The binder, a nanobody, covered a largely helical surface of the HTH-type transcriptional regulator MgrA from Planctomycetia. Nonpolar side chains lay there among polar and charged ones, with short loops at the edges.

Target sequence: MTVDDTISMRLRRAYLTMHRAAQAHFAEFGVTVDQYVLLSVLADAEGIIQTELSERMSSDANTIGAMLRLLEQKQLVRREASETDRRAQRVYLTTIGKRLQKKLVRHSSQIHQTLEAALTPRKKQTLMKGLEEITQALQ

Starting nanobody: QVQLQESGGGLVQPGGSLRLSCAASGSISSFDVLGWYRQAPGKQRELVAAIDSGGGTYYADSVKGRFTISRDNAKNTVYLQMNSLKPEDTAVYYCTALGWGGGVKYWGQGTQVTVSS

Predicted starting complex, target first:
């Protein structure tokens, strides 16, 4: 058995391949893949507390803070201090951010279609189940 | 694993310039955000500048207009050009690679910048 045959290396290769393809796809819109994911979380939960945003992104305060500063500079998001807790900042999409996020969602369907075409529905279900089991086993 | 090594720090007079470099042992193109933090004695570490893979930049208000962050993916290097330096810029400067799913992935060891007359 070679290193390439391990579950961990197969996951790494698949993820990096997908991430590279997605990154090239979103670059024409001026955002990274991670920034697209952040904008999509905000589309679902505008006004989310920044610490909750970090949890939903499976990330930490430093990374989310840096991303938010970059997105604010692009005028895609804005932050407001919470009225009930000064330590908390609420994060919102701007009008420009909402328009871009919707465009990115339409554009991302191409990536999703490629992934769906690569697997039969049965293989997809088996893969998704396996990924959930791996996640639970490492918790 | 990516290792980060800062260089270019030193002692400089107020108004002077320095260029910090951060060499990575692995590809920096896999990170969405690269950044420079600094920590002055007795103070908390603060984000000074950040650059994403699309070329978007952020600068702290205290350095805006004086500092410029840039990246050279072919050389796996991030730069911080620091002009019009002030005594308040005295700190240890750290290069970082930020990524999805786990926060700051890598920190350098830091390089000292001292601005004094």
């Amino acid at each position: 058995m070679t290193v390439d045959d391990t579950i961990s290396m197969r996951l790494r290769r698949a993820y990096l391949t997908m991430h590279r393809a997605a990154q090239a796809h979103f670059a024409e819109f001026g955002v990274t893949v991670d920034q697209y994911v952040l904008l999509s979380v905000l589309a679902d939960a505008e006004g989310i507390i920044q610490t909750e945003l970090s949890e939903r992104m499976s990330s930490d305060a430093n990374t989310i803070g840096a991303m938010l500063r970059l997105l604010e500079q692009k005028q895609l998001v804005r932050r407001e201090a919470s009225e009930t807790d000064r330590r908390a900042q609420r994060v919102y999409l701007t009008t420009i951010g909402k328009r871009l996020q919707k465009k990115l969602v339409r554009h991302s369907s191409q990536i999703h279609q490629t992934l769906e075409a690569a697997l039969t529905p049965r293989k997809k279900q088996t893969l998704m189940k396996g990924l959930e089991e791996i996640t639970q086993a490492l918790q | 694993q990516v290792q980060l090594q800062e260089s270019g720090g030193g002692l400089v007079q107020p108004g002077g310039s320095l260029r910090l470099s951060c060499a990575a042992s692995g590809s920096i193109s896999s990170f969405d955000v690269l950044g420079w933090y600094r920590q002055a004695p007795g103070k908390q570490r603060e984000l000074v500048a950040a650059i994403d893979s699309g070329g978007g930049t952020y600068y702290a208000d205290s350095v805006k207009g004086r500092f410029t962050i840039s990246r050279d993916n072919a050389k796996n290097t991030v730069y911080l050009q620091m002009n019009s330096l002030k005594p308040e810029d005295t700190a240890v400067y750290y290069c970082t690679a930020l990524g999805w799913g786990g926060g700051v992935k890598y920190w350098g060891q830091g390089t000292q910048v001292t601005v004094s007359s």

Residues were numbered sequentially along each chain, without an antibody numbering scheme. Every structure and every verdict on binding here came from computation, not experiment. Each mutant was made from, and compared with, the best design so far, called the template.

## Mutant 1: G54A

G54A was predicted to stabilize the complex. In the binder's CDR2, Gly54 had made no lasting contact, whereas alanine rested against Gly30 and Val31 in a target loop. Its methyl group probably filled a small gap without any polar group to bury. This mutant became the template.

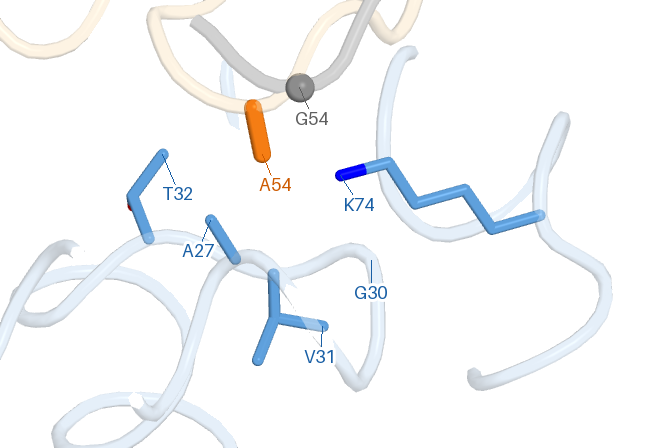
G54A near target Gly30 and Val31, with the old side chain in gray, the new one in orange and target residues in blue. The close-ups each come from a single predicted structure, whose polar contacts are dashed; the text goes by what most predictions agree on, which may be fewer bonds.

## Mutant 2: G56F and G99E

Together, G56F and G99E came out far behind in the prediction. Gly56 in CDR2 had grazed target Leu70 and Lys74, and Gly99 in CDR3 had grazed target Asp34. The mutant could not be placed reliably on the target. A bulky ring may have lacked room, or glutamate may have been repelled by Asp34, but the two effects could not be separated.

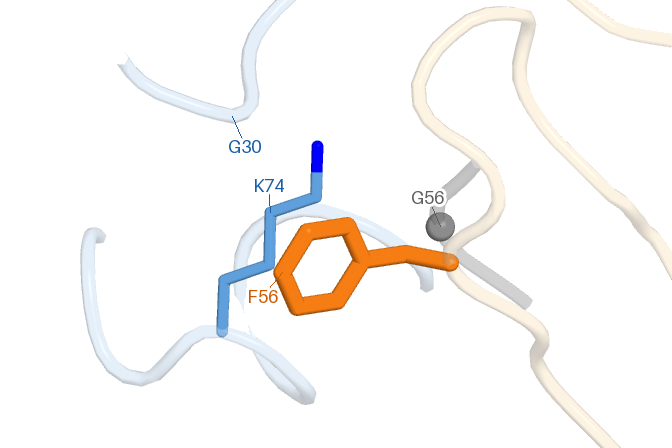
G56F with target Gly30 and Lys74.

## Mutant 3: A50L and D52E

The CDR2 pair A50L and D52E underperformed badly in silico. Ala50 had lain against target Leu70, while Asp52 had touched target Thr32, hydrogen-bonded to Gln35 and formed a salt bridge with Lys74. No trustworthy arrangement emerged for the mutant. Both replacements lengthened side chains that already reached the target, so crowding was plausible at either site.

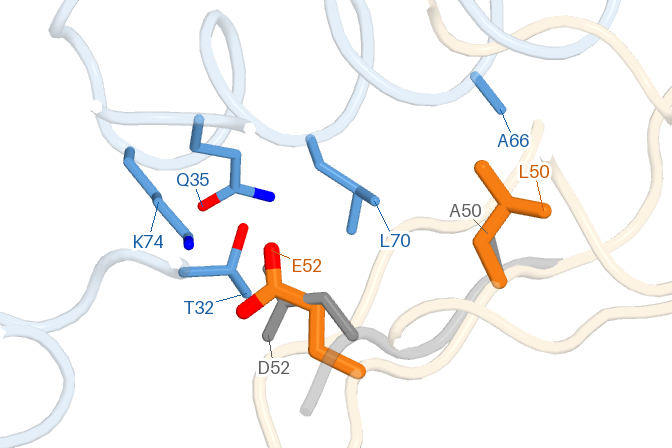
A50L and D52E overlaid on the template's pose, with target Thr32, Gln35, Ala66, Leu70 and Lys74.

## Mutant 4: Y58F

Y58F left the prediction essentially unchanged, and the template stayed. Removing the hydroxyl from this CDR2 tyrosine cost a hydrogen bond to target Arg69, but the ring still leaned on Arg69 and Leu70. The hydrogen bond therefore seemed dispensable, as exposed ones often are when water competes for them.

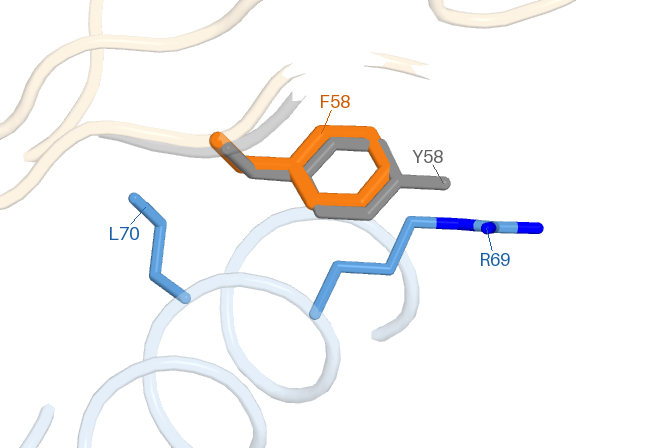
Y58F beside target Arg69 and Leu70.

## Mutant 5: V33I and K105S

With V33I and K105S, the nanobody outperformed the template in silico. In CDR1, Val33 had touched only target Leu70, while the larger isoleucine also reached Ala66 and Met67, covering more of a nonpolar helix face. In CDR3, Lys105 had merely brushed target Asp60 and Asn62, whereas serine hydrogen-bonded to Asp60 and Thr63. Either change could have accounted for the gain, and both were carried forward.

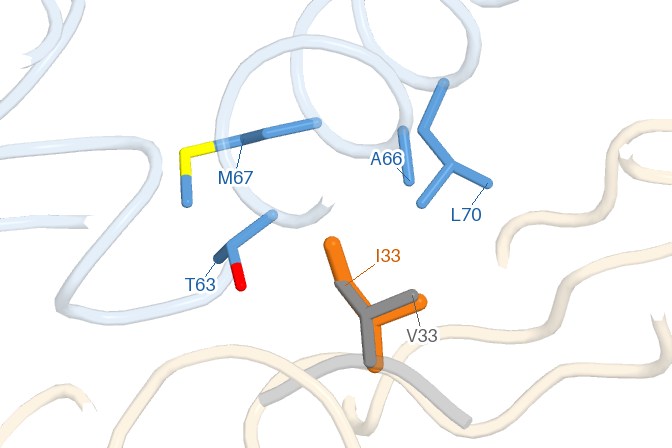
V33I among target Thr63, Ala66, Met67 and Leu70.

## Mutant 6: D52N

D52N was predicted to destabilize the complex severely. Asparagine still touched target Thr32 but lost the hydrogen bond to Gln35 and the salt bridge with Lys74, and binder Ala50 parted from Leu70. Because asparagine is nearly aspartate's shape but neutral, this lone replacement suggested that the negatively charged carboxylate mattered.

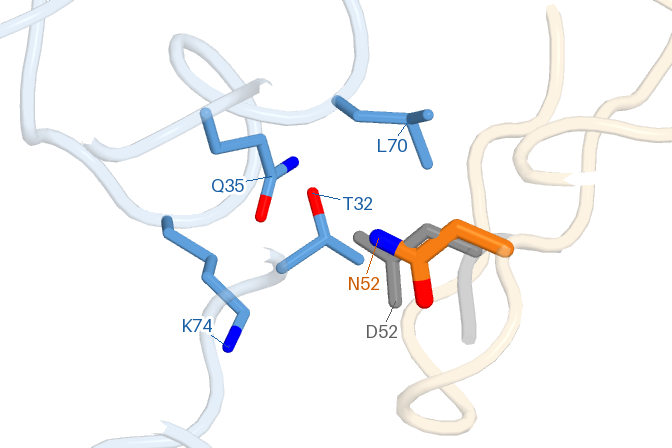
D52N with target Thr32, Gln35, Leu70 and Lys74.

## Mutant 7: D52T

D52T also fell far behind in the prediction, and its position on the target was uncertain. Short, branched and uncharged, threonine was presumably unable to take over aspartate's links to target Gln35 and Lys74.

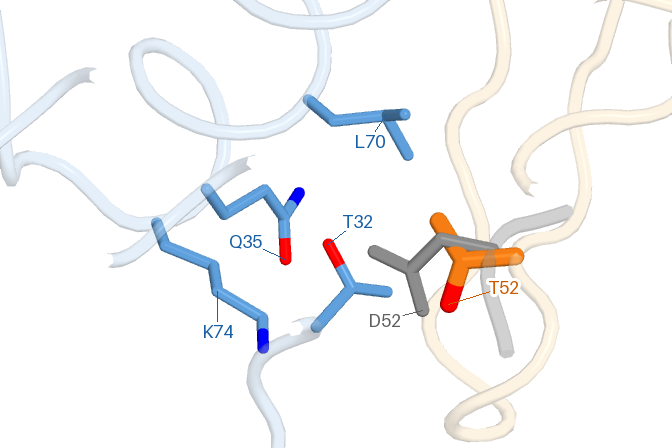
D52T with target Thr32, Gln35, Leu70 and Lys74.

## Mutant 8: S105H

S105H performed on a par with the template in silico and was not kept. Histidine preserved serine's hydrogen bond to target Asp60 but not the one to Thr63. This suggested that the site could accept a larger polar residue and that the Thr63 bond was not essential.

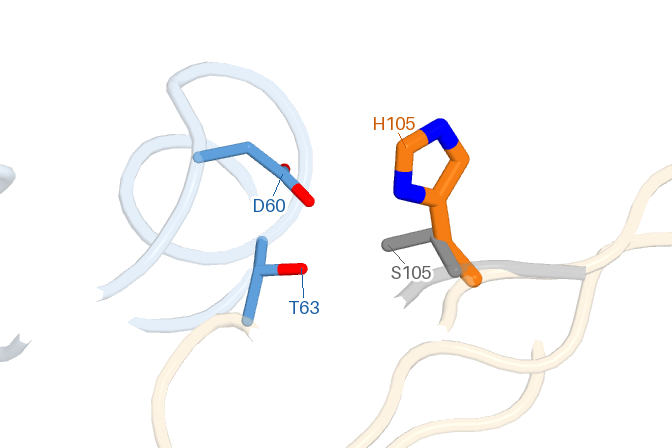
S105H beside target Asp60 and Thr63.

## Mutant 9: Y58E and G99R

Combining Y58E with G99R was predicted to destabilize the complex greatly. Tyr58 had lain across target Arg69 and Leu70 and hydrogen-bonded to the arginine, while Gly99 had only skimmed target Thr63. The mutant gave no dependable model of the complex. Glutamate might have paired with Arg69, but it removed the ring, and arginine added bulk where there had been no side chain. Either could have been responsible.

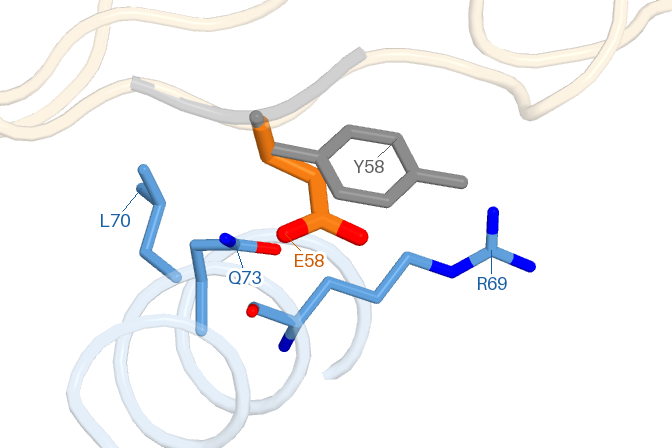
Y58E overlaid on the template's pose, with target Arg69, Leu70 and Gln73.

## Mutant 10: D52E and S105Y

D52E with S105Y underperformed by a wide margin in silico. The changes altered both Asp52, partner of target Gln35 and Lys74, and Ser105, partner of target Asp60 and Thr63. Longer side chains may have fitted poorly at either polar site, but with no convincing placement of the mutant, that remained a guess.

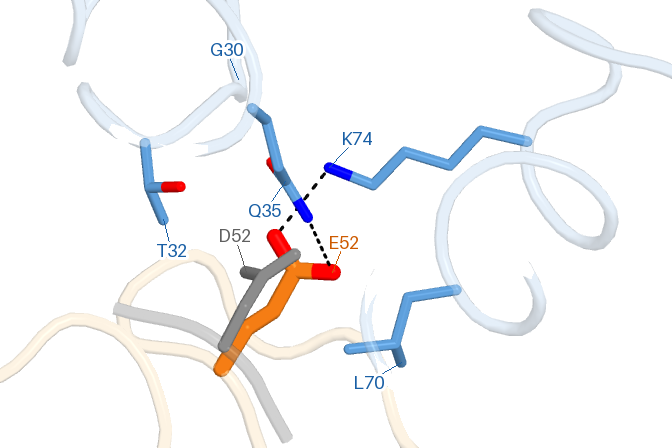
D52E with target Gly30, Thr32, Gln35, Leu70 and Lys74.

## Mutant 11: G103V

The prediction for G103V was about level with the template, which was retained. Gly103 in CDR3 had lightly touched target Ser58 and Asp60, and valine only brushed Ser58. The added carbons apparently found little to cover on this polar loop.

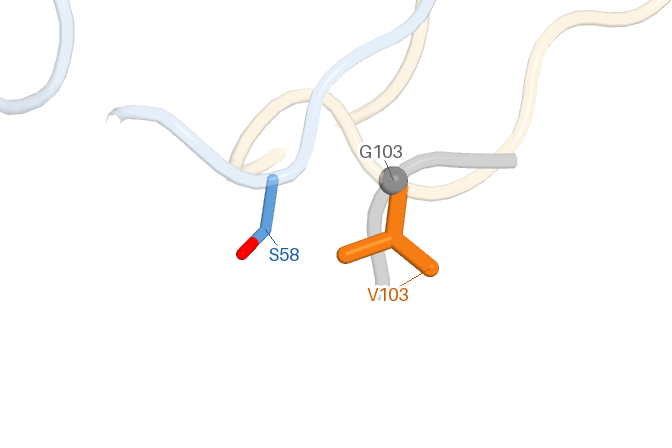
G103V near target Ser58.

## Mutant 12: G103D and S105R

G103D plus S105R came out a long way behind in the prediction. Gly103 had skirted target Ser58 and Asp60, and Ser105 had bonded to Asp60 and Thr63. The mutant's placement was too uncertain to yield contacts. Aspartate may have been repelled by Asp60, or arginine may have been too long despite its complementary charge.

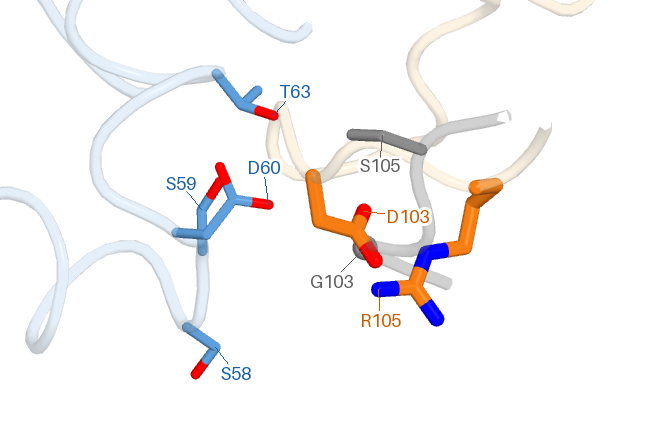
G103D and S105R with target Ser58, Ser59, Asp60 and Thr63.

## Mutant 13: D52L

For D52L, the prediction was a much less stable complex. No reliable arrangement was found. Leucine branches like aspartate but can form neither a side-chain hydrogen bond nor a salt bridge, so it probably left target Gln35 and Lys74 without a partner.

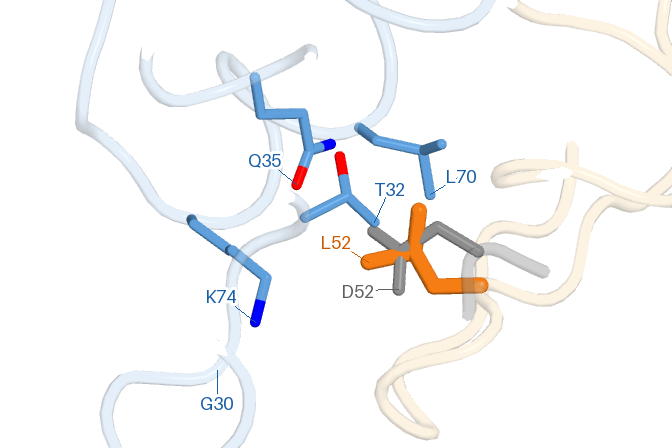
D52L with target Gly30, Thr32, Gln35, Leu70 and Lys74.

## Mutant 14: L98S and G101P

The CDR3 replacements L98S and G101P came out ahead in the prediction. Serine touched target Thr63 as leucine had, and proline, like glycine before it, made no persistent contact, so their own contacts did not explain the gain. Nearby, however, binder Gly103 gained a backbone-to-backbone hydrogen bond with target Asp60, and Ser105 gained a backbone hydrogen bond to the same residue. Proline's rigidity, serine's smaller size or both may have settled the loop against the target. The pair entered the template.

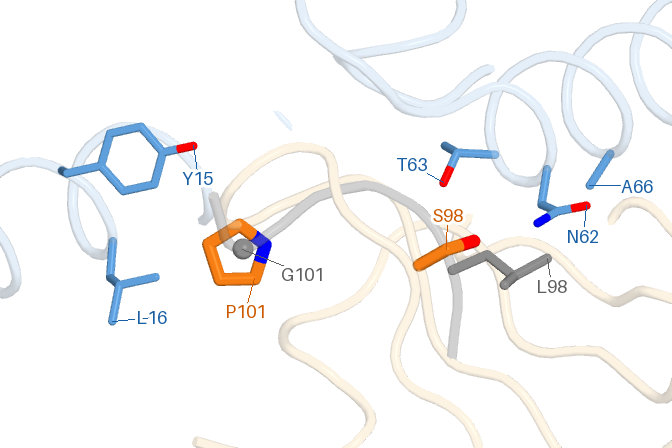
L98S and G101P with target Tyr15, Leu16, Asn62, Thr63 and Ala66.

## Mutant 15: D52E and S105N

Paired with S105N, D52E was predicted to destabilize the complex markedly. Glutamate kept the bonds to target Gln35 and Lys74 but lost aspartate's contact with Thr32 and Leu70. Asn105 touched target Asp60 without any of serine's hydrogen bonds.

Elsewhere, binder Ala50, Ala54 and Gly103 lost their links to Leu70, Gly30 and Asp60, respectively. Binder Thr57 gained a backbone hydrogen bond to target Gln73, and Trp100 met target Val33 and Val37, but these evidently did not compensate. The interface seemed to have shifted, though neither replacement could be singled out.

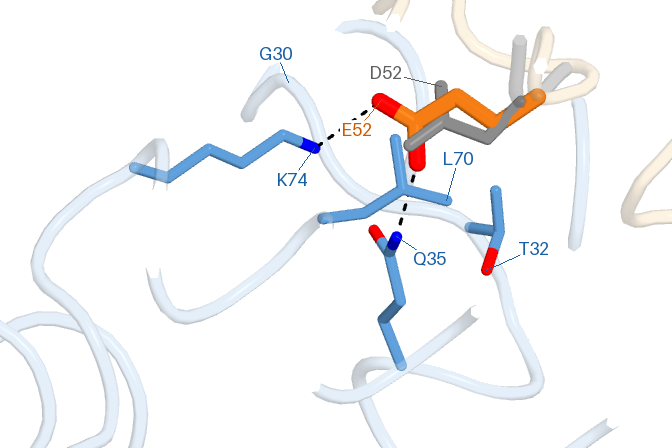
D52E with target Gly30, Thr32, Gln35, Leu70 and Lys74.

## Mutant 16: G56S

G56S underperformed in silico and was set aside. Where glycine had grazed target Leu70 and Lys74, serine hydrogen-bonded to Lys74, and binder Thr57 gained a backbone hydrogen bond to Gln73. However, binder Ala50 left Leu70 and Ala54 left Gly30. Even a small side chain appeared to displace CDR2, trading close packing for less valuable polar bonds.

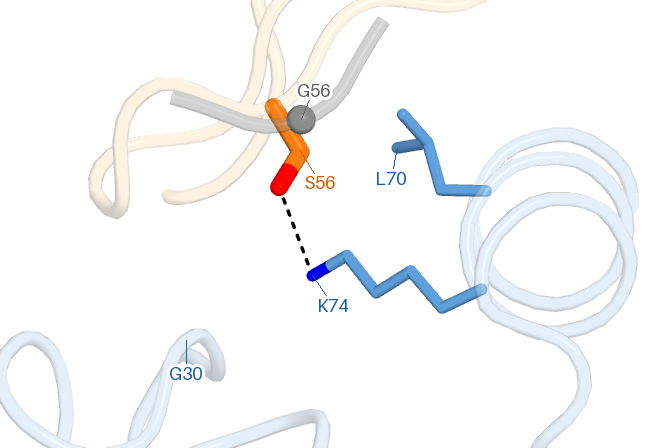
G56S with target Gly30, Leu70 and Lys74.

## What the target favored

The best design was mutant 14, carrying V33I, G54A, L98S, G101P and K105S. It came out far ahead of the starting nanobody in the prediction, with a moderately confident modelled interface.

Final nanobody: QVQLQESGGGLVQPGGSLRLSCAASGSISSFDILGWYRQAPGKQRELVAAIDSAGGTYYADSVKGRFTISRDNAKNTVYLQMNSLKPEDTAVYYCTASGWPGGVSYWGQGTQVTVSS

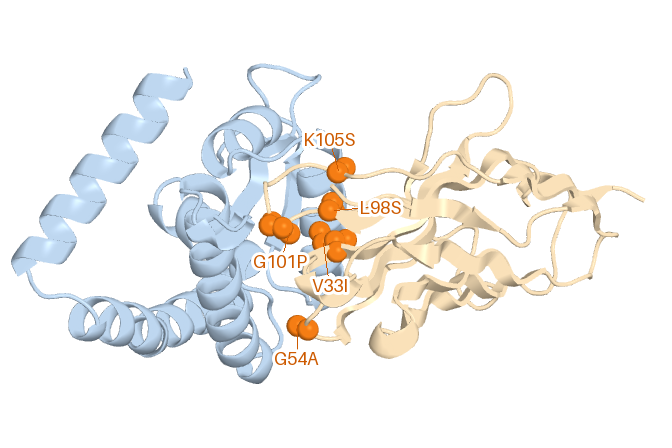
The final complex, with the target in pale blue, the binder in pale orange and side chains that differ from the start as orange spheres.

The predictions most clearly favored aspartate at binder position 52, facing target Gln35 and Lys74. Neutral replacements did far worse, as did every mutant containing glutamate there, although glutamate was never tried alone.

Around that anchor, they favored nonpolar cover for the target helix bearing Ala66, Met67 and Leu70, supplied by binder Ile33, Leu47, Ala50 and an aromatic ring at 58. They also favored alanine at 54 against target Gly30 and Val31. At the target's Asp60 loop, the preferred CDR3 combined Ser98 and Pro101 with a hydrogen-bonding residue at 105, where histidine matched serine on an earlier template. Binder Trp100, against target Tyr15 and His19, and Ser53, bonded to target Gln23, were never varied.

The predictions argued against removing the charge at 52, adding a side chain at 56, or gaining a hydrogen bond at the expense of packing. Charged residues at 99 and 103 also warranted caution, though they appeared only in double mutants.